# Side-chain requirements of a minibinder for an Atribacterota DNA methyltransferase

A phenylalanine, set on a helix among glutamates and glutamines, is the most distinctive residue of the site examined here. It belongs to the constitutive methylated-DNA--protein-cysteine methyltransferase of Atribacterota, the target of a 66-residue, two-helix minibinder.

Target sequence: MRKSNSFFYSFLSTPLGTAIIGWQNDLLAAFVLPQPTLEEAFQYLQSYHLPHHDSFILETKLPWLDLSDKVNAYFSGEKVAFSEPIIINQFPNYTRQILDITKNIPWGEVKTYQQVAQLSSQKRAYRAVGQALHRNPIPLIIPCHRVIAKNSLGGFGYGLNWKLRLLTLENIHL

Starting binder sequence: MKSPKEAVKELFAIVFKAYMRFLKSAKSSGGGVSSKAKEKFREAFDAIMKLLYAILQELDKEEEEQ

Modelled complex:
């Protein structure tokens, strides 16, 4: 095959452990929140529904020169906006819609599941919003931690301790 | 091709696949692998992968200097 549909990944050291950044065709496709070990980080990556690919390739250089610094700045408590282009076309239309809406929630702000549903094509389907967000392969950059229930944190694919940590880093106190 | 970087990437992939197979089989009922053995393999995996990744980073730096 002259052309390949390669999925690339790289490790990123942070104060909280090792993260993984994944991409395809210079589009961000995965982010694994920092884990204590590479093995734990790989387990999260393996759990994701990634874009179709013929090969799975380790790289040490990212397509975005400043992304590593931005991630580390975020985990140091700084306000950071992530504008890297993403690929989520492996998901059904509704899931993509919810992920796109969620990507636009600014640092330091939250929306409820109902508020996200109101911005979607299915304005009353707030339970479906939670299901779509659980499939998010790019947490942090698609900030699903910023979507909360009316009277609780709601869910989070990395567990509520991680959700609280991300919200605290953004000075969000519930 | 036959570059040093490609050889290191190949070894990385082999170690990764071997470890993932180990984890899958160790979850089997009656797998016969102690928790101590699982912990030691995890430690070995993390150490090997970190060293291979460090080698790739060094090779990248050498290419940039040329």
């Amino acid at each position: 095959m002259r052309k390949s549909n390669s999925f690339f990944y790289s490790f990123l050291s942070t104060p909280l452990g090792t993260a993984i950044i994944g991409w395809q065709n210079d589009l961000l496709a995965a982010f694994v929140l920092p884990q204590p070990t590479l093995e734990e980080a790989f387990q999260y990556l393996q759990s994701y529904h990634l874009p179709h690919h013929d090969s799975f390739i380790l790289e040490t250089k990212l397509p975005w020169l400043d992304l590593s610094d931005k991630v580390n700045a975020y985990f140091s408590g700084e306000k950071v906006a992530f504008s890297e282009p993403i690929i989520i076309n492996q998901f059904p239309n509704y899931t993509r819609q919810i992920l796109d809406i969620t990507k636009n929630i600014p640092w330091g702000e939250v929306k409820t599941y109902q508020q996200v549903a109101q911005l979607s094509s299915q304005k009353r389907a707030y339970r479906a919003v939670g299901q779509a967000l659980h499939r998010n392969p790019i947490p942090l950059i698609i900030p699903c931690h910023r979507v909360i229930a009316k009277n609780s944190l709601g869910g989070f694919g990395y567990g509520l301790n991680w959700k609280l940590r991300l919200l605290t880093l953004e000075n969000i106190h519930l | 091709m036959k570059s040093p970087k490609e050889a290191v990437k190949e070894l990385f992939a082999i170690v990764f696949k071997a470890y993932m197979r180990f984890l899958k089989s160790a979850k089997s009922s009656g797998g016969g692998v102690s928790s101590k053995a699982k912990e030691k393999f995890r430690e070995a995996f993390d150490a090997i992968m970190k060293l291979l990744y460090a080698i790739l980073q060094e090779l990248d730096k050498e290419e940039e200097e040329q």

All structures and effects on binding are computed predictions, not measurements. Each variant is built from and compared with the parent sequence, meaning the best design so far, and its changes are kept only where stated. Residues belong to the binder unless assigned to the target.

## 1. p.Ala13His + p.Lys17Phe + p.Leu23Lys

These helix 1 residues have no assignable partners, because the starting design cannot be placed reliably on the target. The variant ranks better and becomes the parent sequence. His13 hydrogen-bonds to target Tyr9 and the backbone of target Phe56, and rests against target Ile57 and Leu58. Lys23 forms a salt bridge with target Glu39, while Phe17 finds no consistent partner. The new polar pairings may fix the helix in place, although no change can be credited alone.

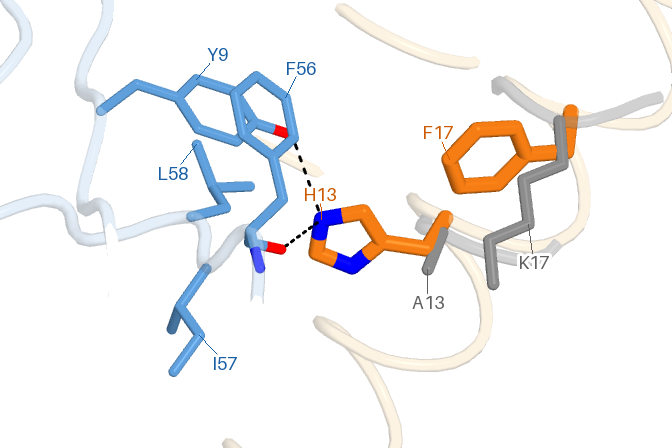
The p.Ala13His + p.Lys17Phe changes, old side chains gray and new ones orange, with target Tyr9, Phe56, Ile57 and Leu58 in blue. Dashes in these pictures mark polar contacts in a single prediction; a bond that most other predictions lack is treated as absent in the text.

## 2. p.Lys9Tyr + p.Phe16Ile + p.Tyr53Met

On helix 1, Lys9 pairs with target Glu59 and hydrogen-bonds to the backbone of target Leu58, while Phe16 meets target Phe42. On helix 2, Tyr53 lies against target Phe11, Leu58 and Thr60, hydrogen-bonding to the target's Ser10 and Phe11 backbone. The variant ranks far worse. No reliable docking remains, plausibly because polar anchors disappear from both helices at once.

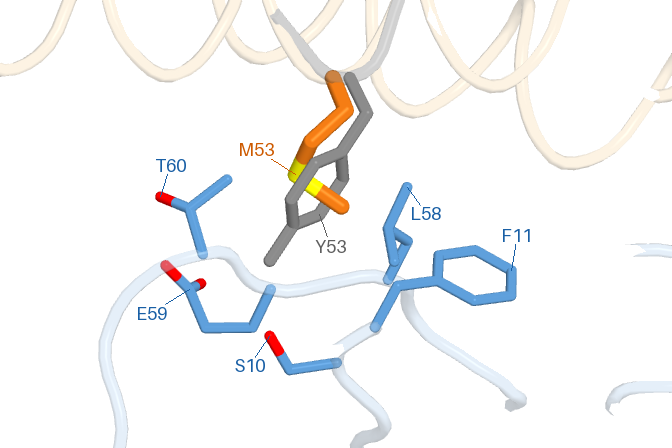
The p.Tyr53Met change beside target Ser10, Phe11, Leu58 and Thr60.

## 3. p.Asp60His + p.Glu63Arg + p.Glu64Trp

Near the end of helix 2, Asp60 hydrogen-bonds to target Thr60, Glu63 has no stable partner, and Glu64 forms a salt bridge with target Lys61. These changes are predicted to weaken binding. The binder's placement becomes uncertain, suggesting that this acidic stretch suits the lysine-bearing target loop.

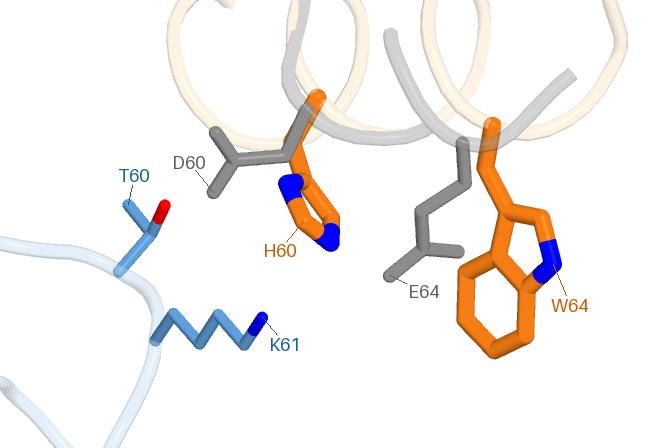
The p.Asp60His + p.Glu64Trp changes near target Thr60 and Lys61.

## 4. p.Phe16Leu + p.Gln57Leu

Phe16 contacts target Phe42, and Gln57, on helix 2, contacts target Thr60. The variant outperforms the parent sequence by a wide margin in silico and replaces it. Both leucines keep those partners and Met20 reaches target Gln46, although His13, Tyr19 and Lys23 lose some interactions. A smaller side chain at position 16 may seat helix 1 more comfortably, but the two changes are not separated.

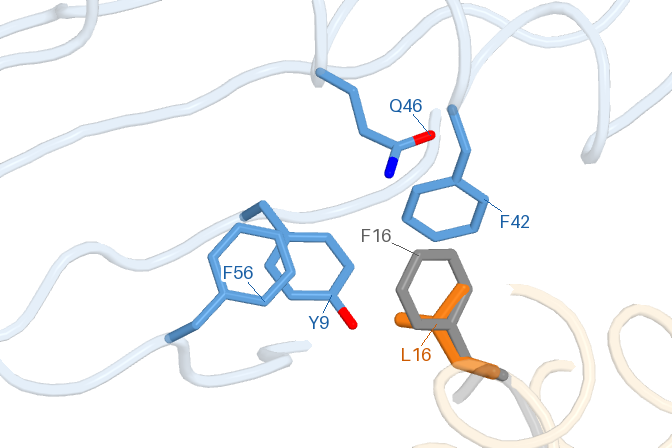
The p.Phe16Leu change among target Tyr9, Phe42, Gln46 and Phe56.

## 5. p.Ser35Asp + p.Lys40Leu

Ser35 and Lys40, early in helix 2, make no lasting contact with the target. Predicted binding is essentially unchanged. Neither replacement engages the target, which probably explains why the shift in charge is tolerated.

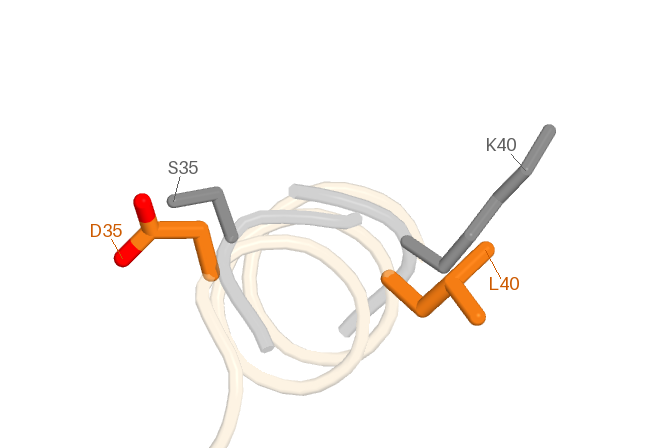
The p.Ser35Asp + p.Lys40Leu changes, with no target residue near enough to draw.

## 6. p.Leu16Tyr + p.Tyr19Gln + p.Leu57Phe

Leu16, Tyr19 and Leu57 touch target Phe42, Glu39 and Thr60, respectively. The result is a poorer predicted binder. Those pairings persist and Tyr16 also reaches target Glu39, but Phe12 shifts away from target Tyr9 and Phe42, and Asp60 approaches the like-charged target Glu59. Renewed aromatic bulk at position 16 may be unfavorable, consistent with variant 4.

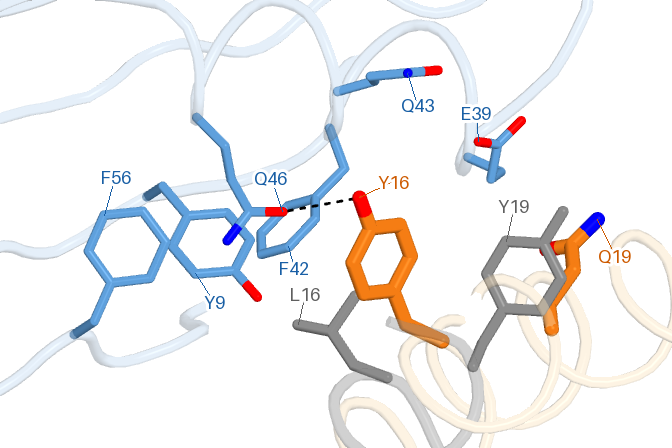
The p.Leu16Tyr + p.Tyr19Gln changes near target Glu39, Phe42 and Gln43.

## 7. p.Met49Tyr + p.Lys50Phe + p.Tyr53His

Midway along helix 2, Met49 grazes target Leu38 and Phe42, Lys50 leans on target Leu38, and Tyr53 hydrogen-bonds to the target's Ser10 and Phe11 backbone. This combination is predicted to diminish binding sharply. The complex loses a dependable arrangement, perhaps because two new rings crowd the interface while histidine lacks tyrosine's reach.

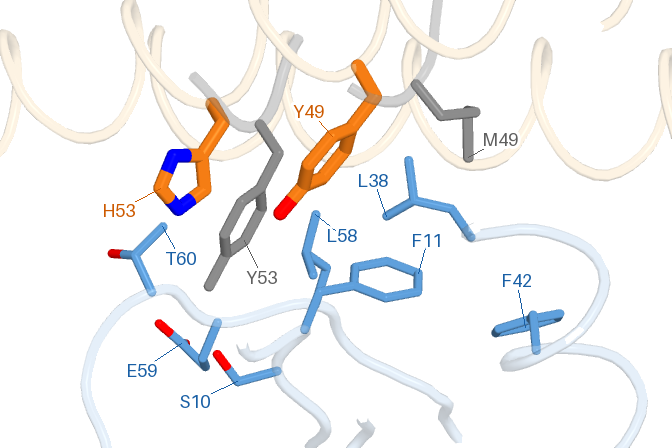
The p.Met49Tyr + p.Tyr53His changes with target Ser10, Phe11, Leu38 and Phe42.

## 8. p.Lys27Asn + p.Glu65Ala

Lys27, late in helix 1, and Glu65, near the C-terminus, lack regular target partners. The variant ranks about level with the parent sequence. Both new residues also stay unengaged, so these positions appear to contribute little.

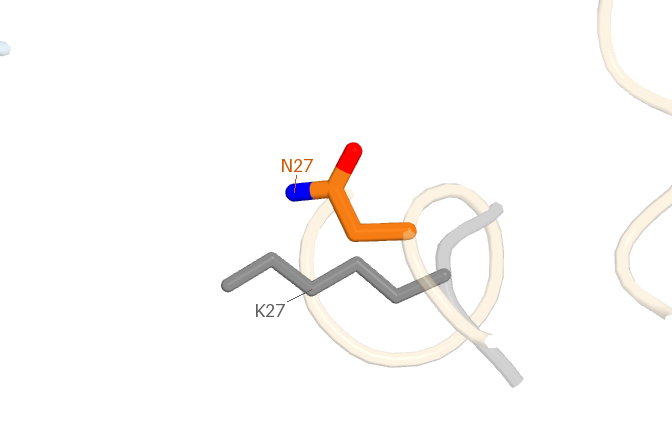
The p.Lys27Asn change, with no target residue within drawing distance.

## 9. p.Arg42Met + p.Phe45Arg + p.Asp60Ser

On helix 2, Arg42 and Phe45 both touch target Glu39, while Asp60 engages target Thr60 and Lys61. In silico, the variant underperforms badly. Arg45 gains a salt bridge with target Glu39, but Met42 disengages and Ser60 keeps only the hydrogen bond to target Thr60. The added charge pair apparently cannot offset the lost packing.

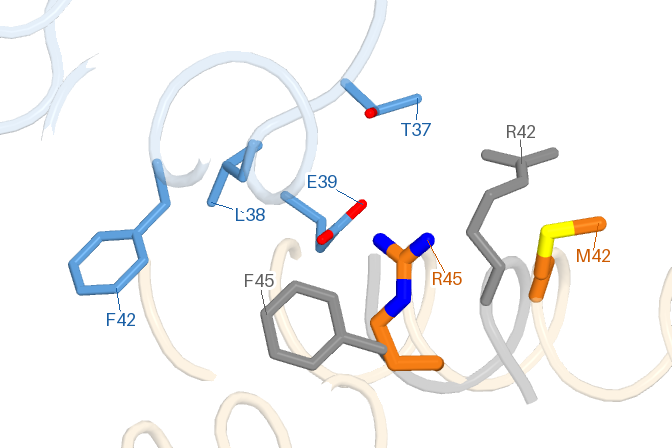
The p.Arg42Met + p.Phe45Arg changes beside target Thr37, Leu38, Glu39 and Phe42.

## 10. p.Ser35Asp + p.Leu57Glu + p.Glu58Lys

Of these helix 2 residues, only Leu57 has a steady partner, target Thr60. The changes are predicted to strengthen binding, and all are carried forward. Glu57 keeps that contact, while Asp35 and Lys58 remain free. Elsewhere, Lys5 pairs with target Glu59, Leu16 reaches target Glu39, and Phe12 trades target Tyr9 and Phe42 for target Leu38. The benefit may be indirect and, given variant 5, more likely stems from position 57 or 58.

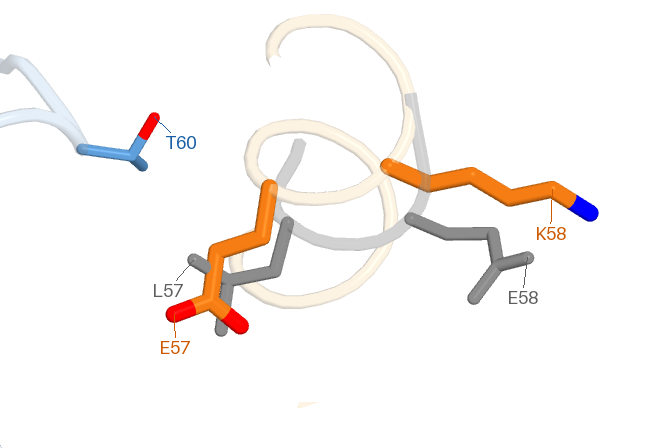
The p.Leu57Glu + p.Glu58Lys changes with target Thr60.

## 11. p.Lys9Glu + p.Asp46Glu + p.Asp60Asn

Lys9 pairs with target Glu59, and Asp60 engages target Thr60 and Lys61. Asp46, on helix 2, touches target Thr37 and hydrogen-bonds to the backbone of target Leu38. The variant is a much poorer predicted binder. Glu9 merely brushes target Leu58, Asn60 loses target Lys61, and the longer Glu46 retains backbone bonding but nears the charge of target Glu39. Placing carboxylates beside the target's glutamates is a likely cost.

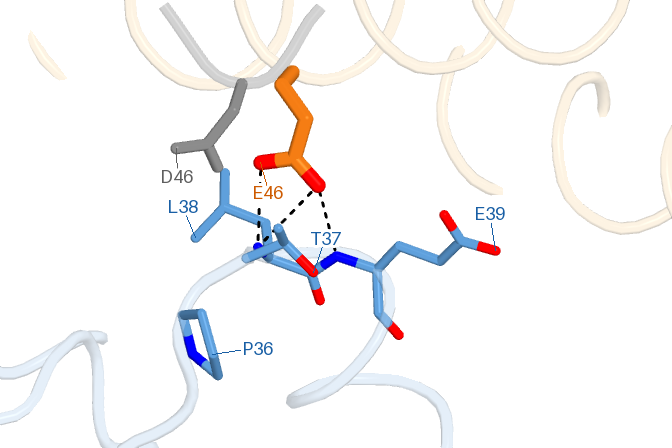
The p.Asp46Glu change against target Pro36, Thr37, Leu38 and Glu39.

## 12. p.Phe17Asp + p.Lys50Leu + p.Asp60Pro

In the current parent sequence, Phe17 rests on target Phe42, Lys50 on target Leu38, and Asp60 on target Thr60 and Lys61. Binding is predicted to weaken greatly. Leu50 keeps its partner, whereas Asp17 and Pro60 lose theirs. Removal of the aromatic contact and distortion of helix 2 by proline could both contribute.

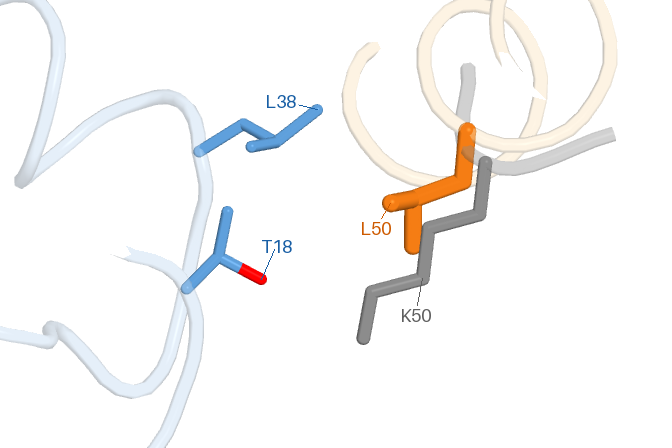
The p.Lys50Leu change near target Thr18 and Leu38.

## 13. p.Met20Tyr + p.Met49His + p.Glu57Arg

Met20, on helix 1, spans target Glu39 and Phe42, Met49 skims target Leu38 and Glu39, and Glu57 touches target Thr60. This variant ranks far worse. Tyr20 and His49 both hydrogen-bond to target Glu39, and Arg57 still meets target Thr60, but Lys5, Phe17 and Lys23 lose interactions. The rigid rings may gain their hydrogen bonds at the price of displacing helix 1.

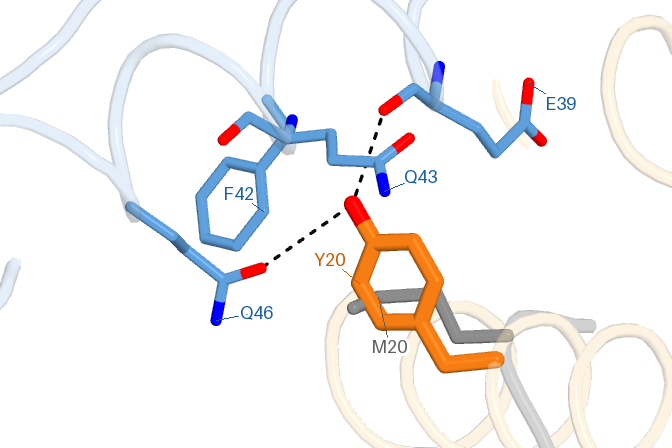
The p.Met20Tyr change alongside target Glu39, Phe42, Gln43 and Gln46.

## 14. p.Phe17Ser

The ring of Phe17 lies against target Phe42. Its replacement alone is predicted to diminish binding severely. Ser17 holds no contact, Met20 also leaves target Phe42, and the links from His13 to target Tyr9 and from Lys5 to target Glu59 vanish. A large hydrophobic residue here seems to steady much of helix 1, in agreement with variant 12.

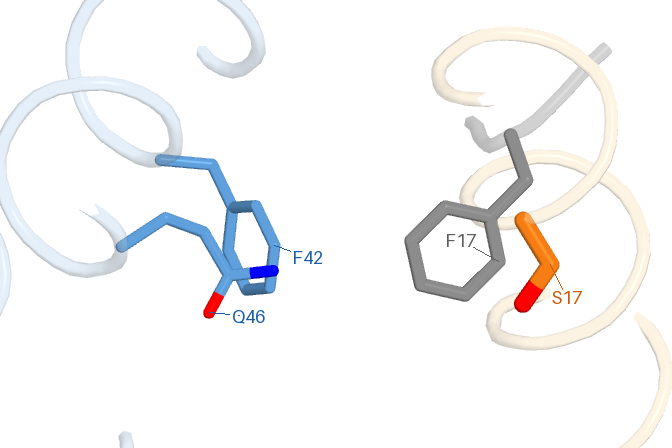
The p.Phe17Ser change with target Phe42 and Gln46.

## 15. p.Met49Leu

Met49 makes only glancing contact with target Leu38 and Glu39. The change is predicted to boost binding and enters the parent sequence. Leu49 settles against target Leu38, although Tyr53 loses its hydrogen bond to target Ser10. Compact, branched leucine probably fits this nonpolar spot better than flexible methionine or the rings of variants 7 and 13.

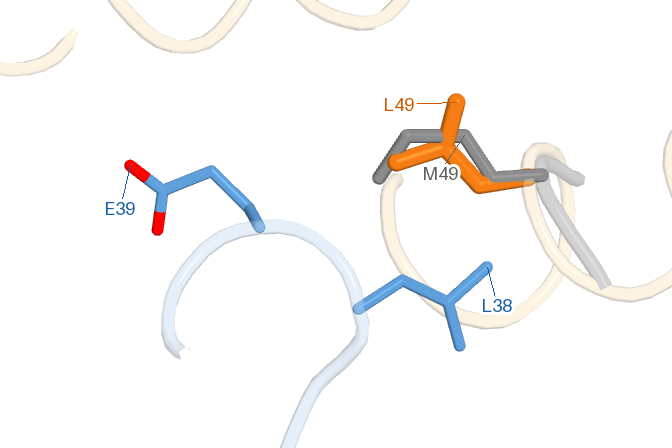
The p.Met49Leu change beside target Leu38 and Glu39.

## 16. p.Asp46Asn + p.Tyr53His

Both residues hydrogen-bond to the target backbone, Asp46 at target Leu38 and Tyr53 at target Phe11 and Glu59. The variant underperforms heavily in silico. All these bonds disappear, and Leu49 and Lys50 come away from target Leu38. Neutral asparagine probably suits the exposed amides at the start of the target helix less well than aspartate, and histidine may again be too short.

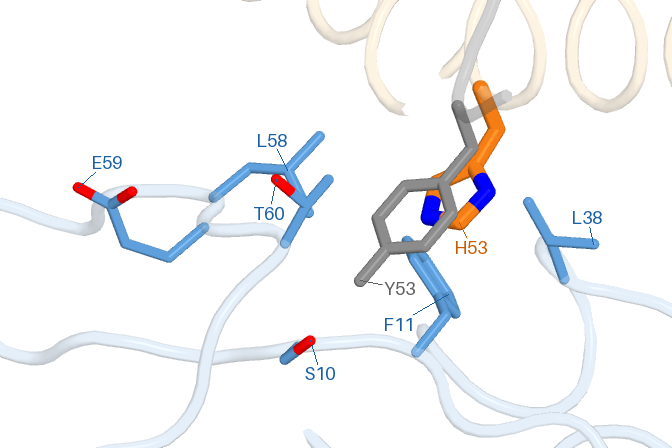
The p.Tyr53His change among target Phe11, Leu38, Leu58 and Glu59.

## 17. p.Lys61Glu

The binder's own Lys61, on helix 2, has no persistent target contact. Reversing its charge leaves the ranking about the same. The glutamate is equally unpaired, as expected of a position outside the interface.

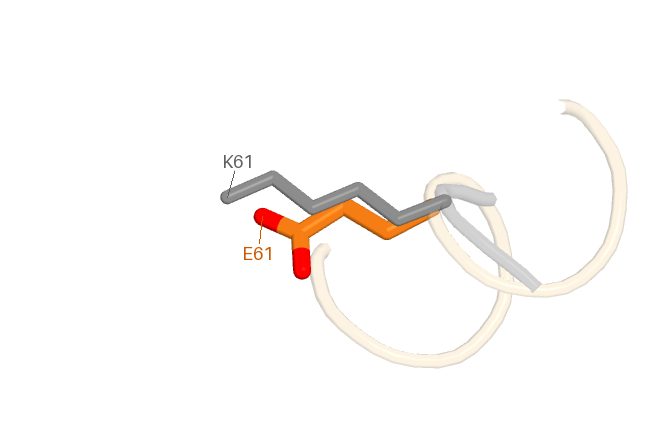
The p.Lys61Glu change, with no target residue close enough to show.

## 18. p.Phe12Met + p.Glu64Gln

Phe12, on helix 1, nestles among target Phe11, Leu38 and Leu58, and Glu64 pairs with target Lys61. The variant ranks worse. Met12 misses target Leu38, and Gln64 touches the target lysine without a salt bridge. Either loss could outweigh the contacts gained by Lys9, His13 and Lys23.

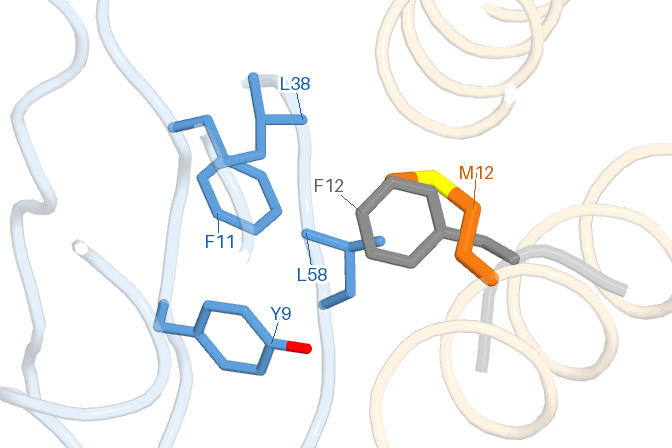
The p.Phe12Met change with target Tyr9, Phe11, Leu38 and Leu58.

## 19. p.Asp46Tyr + p.Glu57Tyr + p.Glu64Arg

These helix 2 acids engage the target at the Leu38 backbone, Thr60 and Lys61, respectively. Replacing them gives a far poorer predicted binder. Each new residue still touches its partner, but the backbone hydrogen bond and the lysine salt bridge are gone, as is the pairing of Arg42 with target Glu40. Bulk appears to be no substitute for matched polar chemistry.

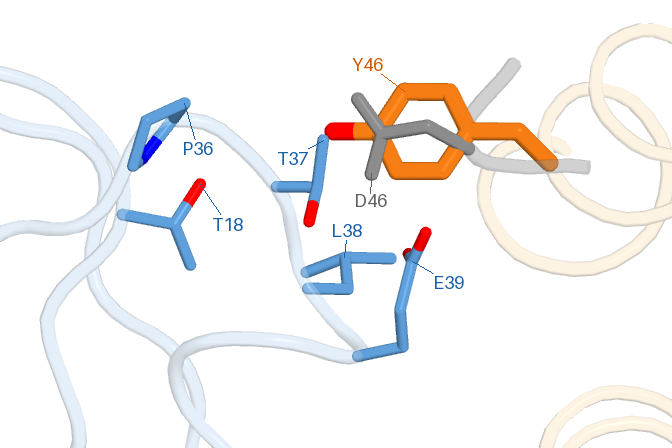
The p.Asp46Tyr change near target Pro36, Thr37, Leu38 and Glu39.

## What the predictions favor

The best design is variant 15, which ranks far better than the start and has a confidently modelled interface. It carries p.Ala13His + p.Phe16Leu + p.Lys17Phe + p.Leu23Lys + p.Ser35Asp + p.Met49Leu + p.Gln57Glu + p.Glu58Lys.

Final binder sequence: MKSPKEAVKELFHIVLFAYMRFKKSAKSSGGGVSDKAKEKFREAFDAILKLLYAILEKLDKEEEEQ

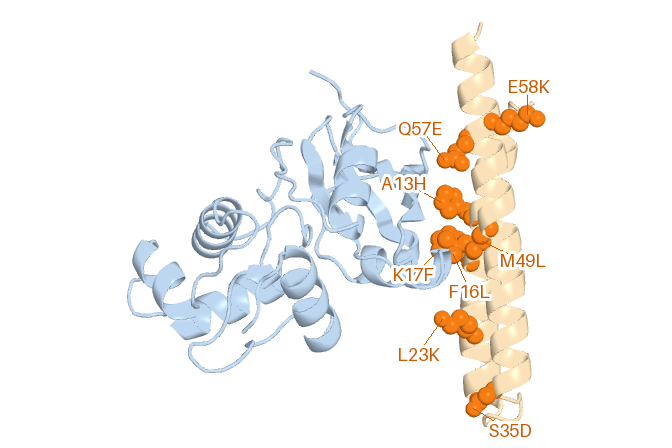
The final complex, with the target pale blue, the binder pale orange and side chains that differ from the start as orange spheres.

The predictions favor a hydrophobic center, with Leu16, Phe17 and Met20 around target Phe42, and Phe12 and Leu49 against target Leu38. Phenylalanine at 17 and leucine at 49 are supported by single changes, whereas the other preferences are inferred from combinations.

Around this center, they favor polar groups of matching length and charge. Asp46 and Tyr53 bond to the target backbone, and His13 to target Tyr9. Lys9, Lys23 and Arg42 complement target Glu59, Glu39 and Glu40, respectively, while Asp60 and Glu64 meet target Thr60 and Lys61. Positions 27, 35, 40, 61 and 65 of the binder tolerate the replacements tried.

The predictions argue against small polar residues at 17, rings at 16, 20 or 49, an acid at 9, and the loss of Asp46, Tyr53 or the acids at 60 and 64. They also discourage gaining a bond to target Glu39 at the expense of the surrounding packing.